Biochemist: The target is a DUF7878 domain-containing protein, with this sequence: MRIDYHGINAADLRGSTIADYLVNIEADFELSDEAGVIYSEFAFPIAELARELARWIAQGEDVATDFSFSSLSFPEPGSVTITRSGSGWTAGSMFADDRTPAPVPWAVLARGIEGFVEDVRKDVAALGIDPSFIGATRD

The starting minibinder is: SRFDRFRGAPAYIQNKLERFEQFGEEGDISEHTFDKVLERLEELLDEDDLEAIESILEKLERYVQ

Backbone model:
Amino acid sequence: MRIDYHGINAADLRGSTIADYLVNIEADFELSDEAGVIYSEFAFPIAELARELARWIAQGEDVATDFSFSSLSFPEPGSVTITRSGSGWTAGSMFADDRTPAPVPWAVLARGIEGFVEDVRKDVAALGIDPSFIGATRD
Amino acid sequence: SRFDRFRGAPAYIQNKLERFEQFGEEGDISEHTFDKVLERLEELLDEDDLEAIESILEKLERYVQ
């Protein structure tokens, strides 16, 4: 699983609470696997996704339940999903039900999420915003 | 009130909406953020999705702390 994005911006940001950051830090994003793009979206709440994935992966494999992204401001839940499937985990989207991505081990999933979260933290900092609200995937 | 559209909702939803209103009035979220979230809640009301409304309001409460 890979999450790519570009054009990260805070053009509509007018406050400094966590909710303001989650609603107003956006990018064009793309979810993909080795077979290609699973789902893509413009003006996506990329910092909110990063925070929710960081919190989810930090729970650890034994504790984690299935992930379904639910946003304060974006449409229906499930734009990004991660579901336990046998001995592994399947990343996908409810908006791309014509795809059946292969399950991957937790360690592979975690490396992808950690890379994504770190990239978002760095880009948010480059916007002049304290990235601590996103959290870290490792403590 | 801006929440007259929600007056038919159950009391537990009404109570959460009052807290959401307070977040906007007290500056716990920006007016722009408040308007975006309210617009989403209105869309969910049109779909009669009270569970999604409750979920968004609970999530917001966690994030204004």

Every structure and every effect on binding here comes from computation, not experiment.

What do p.Thr33Gln and p.Lys59Tyr do to the binder?

Structural biologist: Predicted binding is reduced. In the starting design, our template, Thr33 on helix 2 hydrogen-bonds to target Asp20 and Asn24, while Lys59 on helix 3 forms salt bridges with target Glu48 and Glu52. The mutant cannot be placed reliably, and neither substitution can be blamed alone.

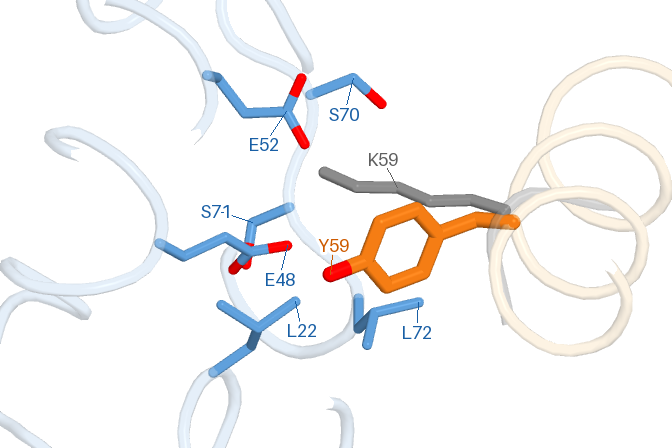
The p.Lys59Tyr substitution overlaid on the template's pose, with the old side chain gray, the new one orange, and target residues including Glu48, Glu52 and Leu72 blue. The close-ups each come from a single predicted structure, whose polar contacts are dashed; the text goes by what most predictions agree on, which may be fewer bonds.

Biochemist: What about p.Arg40Gln with p.Leu60Ile?

Structural biologist: This mutant comes out ahead in the prediction and becomes the template. On helix 2, Arg40 rests against target Pro75, whereas glutamine contacts Leu72 and Ser73 and hydrogen-bonds to the Phe74 backbone. On helix 3, Ile60 keeps leucine's contact with target Leu72 and adds Ala19. Either could improve the fit, although binder Glu47 now sits near the similarly charged target Glu76.

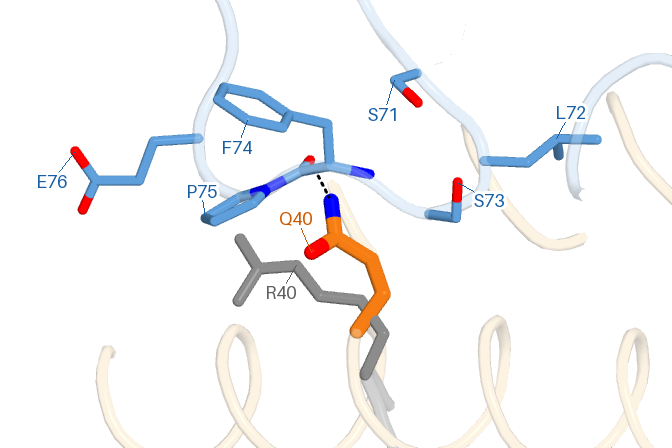
The p.Arg40Gln substitution beside target Leu72, Ser73, Phe74 and Pro75.

Biochemist: And p.Lys59Glu with p.Ile60Val?

Structural biologist: Predicted affinity is lower. Glu59 loses lysine's salt bridges and its hydrogen bond to the target's Ser70 backbone, and target Glu48 and Glu52 probably repel it. The smaller Val60 still meets target Leu72 but no longer reaches Ala19.

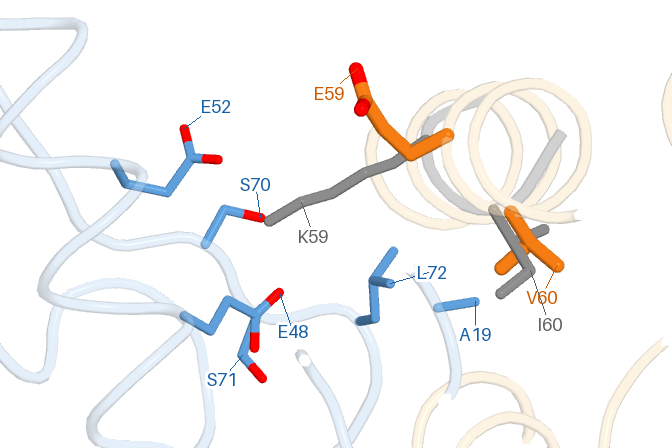
Substitutions p.Lys59Glu and p.Ile60Val with target Ala19, Glu48, Glu52 and Leu72.

Biochemist: How do p.Ser30Lys and p.Tyr63Trp fare?

Structural biologist: The mutant is expected to be a weaker binder. The template's loop residue Ser30 hydrogen-bonds to target Asp20 and the Arg14 backbone, while Tyr63 on helix 3 nestles among target Ile18, Ala19, Leu22 and Arg51. Larger side chains may not fit these sites, but there is no dependable model of their contacts.

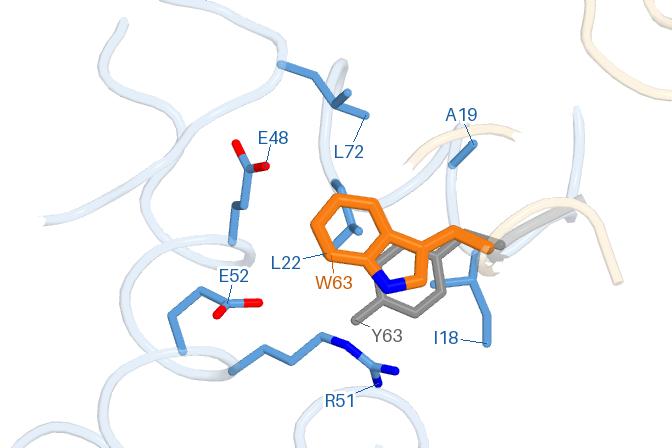
The p.Tyr63Trp substitution among target Ile18, Ala19, Leu22 and Arg51.

Biochemist: What happens with p.Ile56Pro and p.Lys59Glu?

Structural biologist: Predicted binding is greatly reduced. Ile56 only grazes target Ser71 and Leu72, but proline there probably distorts helix 3, and Glu59 again brings negative charge to an acidic patch. Both explanations are inferences, since the mutant's placement is uncertain.

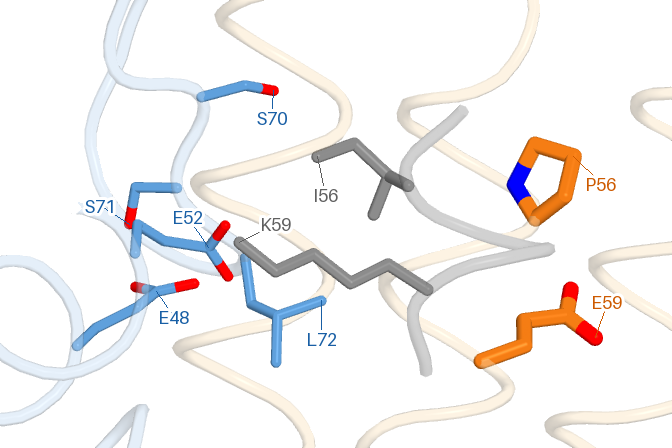
Substitutions p.Ile56Pro and p.Lys59Glu overlaid on the template's pose, with target Glu48, Glu52, Ser71 and Leu72.

Biochemist: And p.Ser55Arg with p.Ile56Leu?

Structural biologist: That pair comes out behind in the prediction. Ser55 on helix 3 has no lasting target contact, and arginine here merely brushes target Pro77. Leu56 settles against target Leu72, but binder Gln40 loses its hydrogen bond to the target's Phe74 backbone. These small shifts don't clearly explain the result.

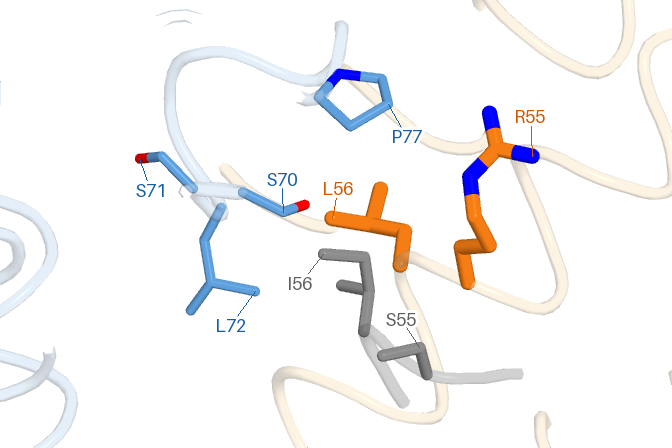
Substitutions p.Ser55Arg and p.Ile56Leu near target Ser70, Ser71, Leu72 and Pro77.

Biochemist: What about p.Ala52Asn with p.Ser55Arg?

Structural biologist: Predicted affinity is much higher, and both substitutions enter the template. Neither old side chain engages the target steadily. Now binder Arg55 hydrogen-bonds to target Ser70 and the backbones of Ser71, Phe74 and Pro75, and lies against Pro77. Arginine's several donors suit a loop with exposed carbonyls. Binder Leu44 also gains contact with target Pro75.

Asn52 only skims this loop. Still, Arg55 makes no such network alongside Ala52 and Leu56, so its benefit appears to depend on its neighbours.

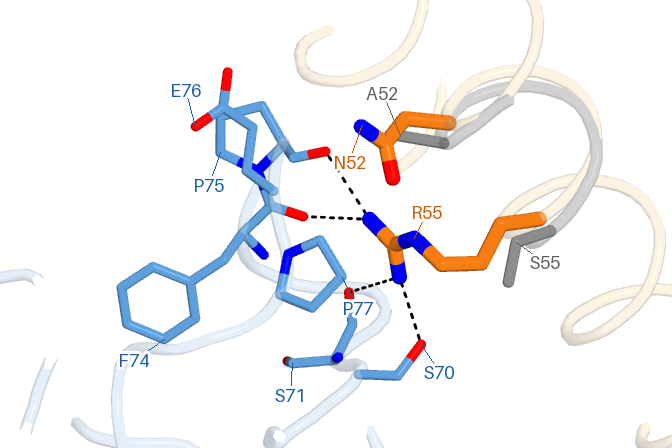
Substitutions p.Ala52Asn and p.Ser55Arg with target Ser70, Ser71 and Phe74 through Pro77.

Biochemist: What do p.Glu47Pro and p.Tyr63Arg do?

Structural biologist: They give what is expected to be a far weaker binder, with no trustworthy bound arrangement. Removing Glu47 could ease repulsion from target Glu76, but proline may disturb helix 2. Arg63 probably replaces tyrosine's ring poorly against target Ile18, Ala19 and Leu22, and would bring positive charge near Arg51.

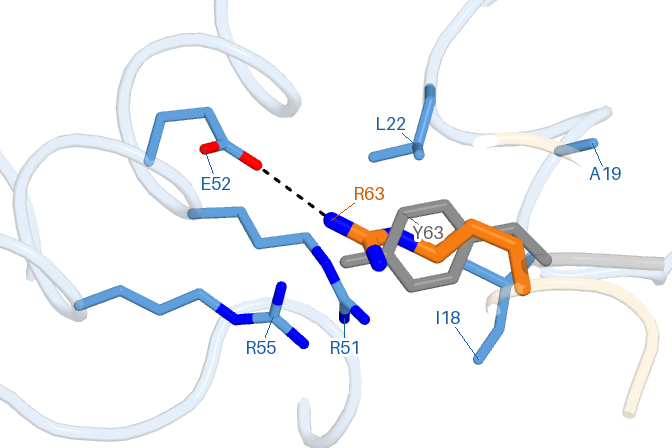
The p.Tyr63Arg substitution with target Ile18, Ala19, Leu22 and Arg51.

Biochemist: And p.Thr33Asn with p.Arg55Phe?

Structural biologist: The mutant falls far behind in the prediction. Its contacts are unresolved, but phenylalanine cannot supply arginine's hydrogen bonds to the target loop. Asparagine remains polar yet lacks threonine's methyl group, which may matter against target Val23.

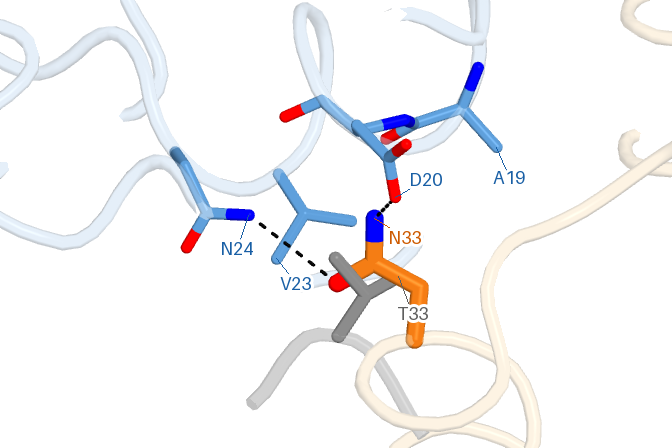
The p.Thr33Asn substitution beside target Ala19, Asp20, Val23 and Asn24.

Biochemist: How about p.Thr33His with p.Leu44Tyr?

Structural biologist: Predicted affinity is far lower. In the template, Thr33 fits against target Asp20, Val23 and Asn24, and Leu44 against target Pro75. Aromatic rings might crowd this face of helix 2, though no reliable complex emerges to show it.

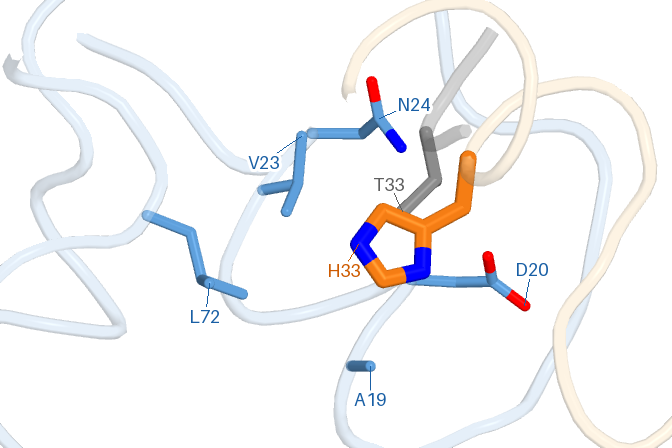
The p.Thr33His substitution near target Asp20, Val23, Asn24 and Leu72.

Biochemist: What comes of p.Glu21Ala and p.Lys59Val?

Structural biologist: Predicted binding is improved, making this the new template. Position 21, on helix 1, has no persistent target contact before or after. Val59 keeps the contact with target Leu72 while giving up lysine's salt bridges and hydrogen bond, so those appear dispensable. Elsewhere, binder Asp28, Ser30 and His32 gain hydrogen bonds to target Thr17, Arg14 and Asp12, respectively, while binder Lys36 loses its salt bridge to target Glu26. The binder may be reseating, but neither substitution is tested alone.

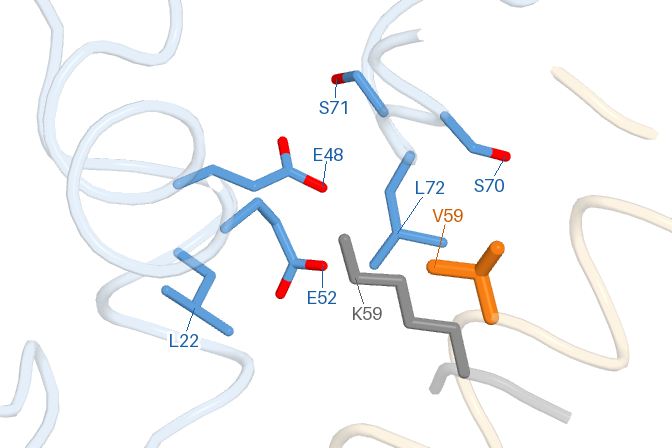
The p.Lys59Val substitution with target Glu48, Glu52, Ser70 and Leu72.

Biochemist: And p.Thr33Asn with p.Leu44His?

Structural biologist: Predicted binding is sharply reduced, and the mutant's position on the target is unclear. Asparagine may disrupt threonine's hydrogen bonds to target Asp20 and Asn24, while histidine may match target Pro75 less well than the aliphatic leucine does.

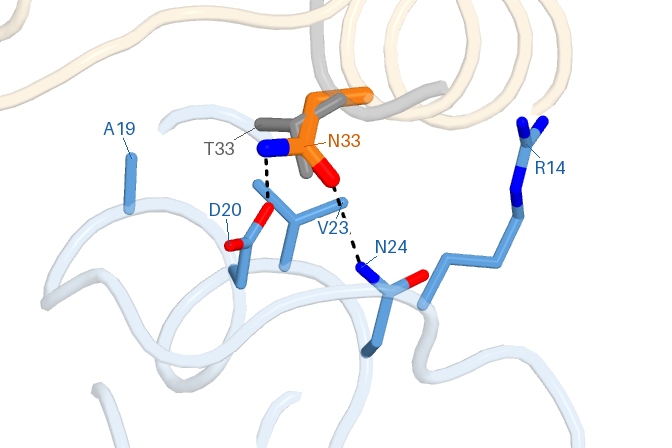
The p.Thr33Asn substitution with target Arg14, Asp20, Val23 and Asn24.

Biochemist: What about p.Asp28Glu with p.Asn52Glu?

Structural biologist: This is expected to be a weaker binder. Loop position 28 bonds to target Thr17 through its backbone, and that survives. Asn52 rests on target Glu76 in the template, whereas Glu52 makes only glancing contact with Pro75, Glu76 and Pro77. Repulsion between the glutamates is a plausible cause.

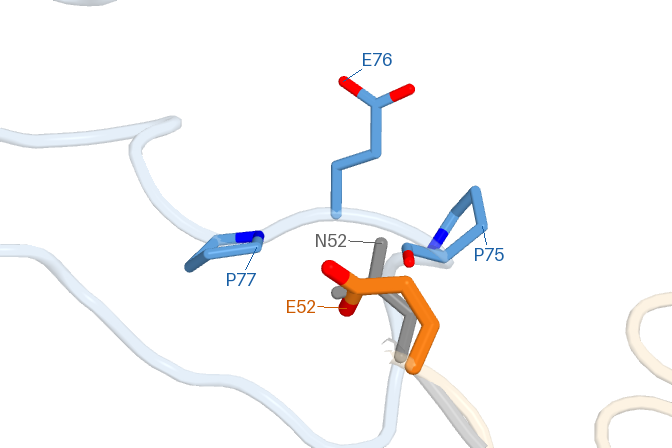
The p.Asn52Glu substitution beside target Pro75, Glu76 and Pro77.

Biochemist: How do p.Val37Phe and p.Arg55Val compare with the template?

Structural biologist: They come out far behind in the prediction, without a credible bound structure. Val37 on helix 2 lightly contacts target Leu72, and phenylalanine may be too bulky there. Val55 has neither the reach nor the donors to reproduce arginine's bonds to the target loop.

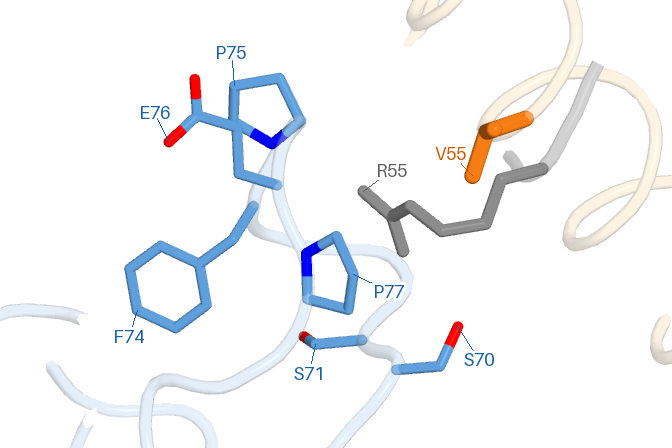
The p.Arg55Val substitution with target Ser70, Ser71, Phe74 and Pro75.

Biochemist: And p.Glu26Asn with p.Arg62Asp?

Structural biologist: Predicted binding is essentially unchanged, so the template stays. Binder position 26, on helix 1, makes no consistent contact either way. Arg62 on helix 3 pairs with target Glu52 but lies near the target's Arg51 and Arg55; aspartate pairs with target Arg55 instead. Trading one salt bridge for another may roughly cancel out.

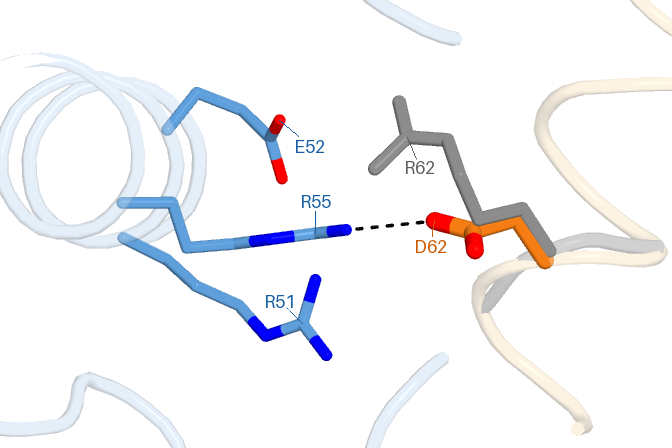
The p.Arg62Asp substitution near target Arg51, Glu52 and Arg55.

Biochemist: What do p.Leu44Ile and p.Asn52Ser do?

Structural biologist: Predicted affinity is lower. Ile44 retains leucine's contact with target Pro75, and Ser52 exchanges packing against target Glu76 for a hydrogen bond to the Pro75 backbone. The contacts offer no clear reason for the decline.

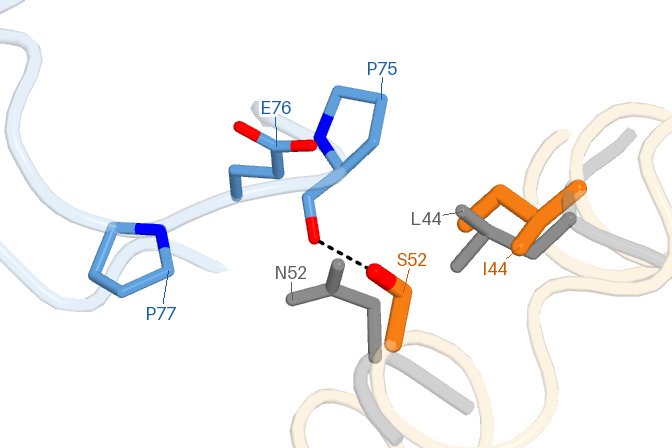
Substitutions p.Leu44Ile and p.Asn52Ser with target Pro75, Glu76 and Pro77.

Biochemist: Which design is best overall?

Structural biologist: The template carrying p.Glu21Ala, p.Arg40Gln, p.Ala52Asn, p.Ser55Arg, p.Lys59Val and p.Leu60Ile, whose predicted affinity is far higher than the starting design's. Its sequence is: SRFDRFRGAPAYIQNKLERFAQFGEEGDISEHTFDKVLEQLEELLDEDDLENIERILEVIERYVQ

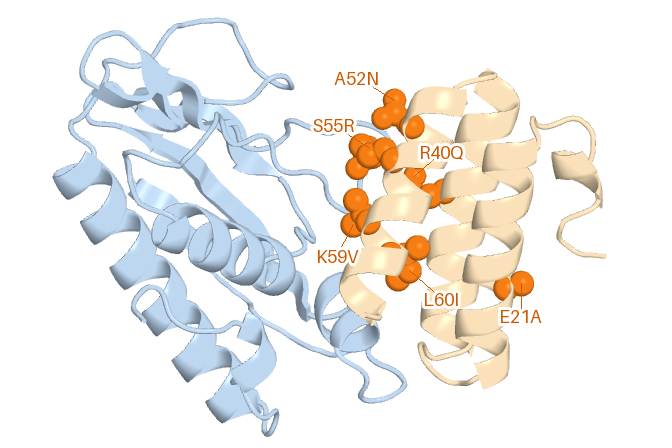
The whole final complex, with the target pale blue, the binder pale orange, and side chains that differ from the start as orange spheres.

Biochemist: So what does this target want from a binder?

Structural biologist: The predictions favor arginine at binder position 55, accompanied by Asn52, donating hydrogen bonds to the target loop from Ser70 to Pro77. Polar Gln40 and aliphatic Leu44 meet the same loop, while nonpolar Val59 and Ile60 cover its Leu72. Elsewhere, they favor keeping the small hydroxyl-bearing Ser30 and Thr33 at target Asp20, and aromatic Tyr63 against target Leu22.

Because the substitutions come in pairs, the warnings are tentative. The predictions disfavor helical prolines, glutamate at binder positions 52 and 59 near the target's acidic residues, larger side chains at 30, 33 and 37, and replacing the binder's Leu44, Arg55 or Tyr63.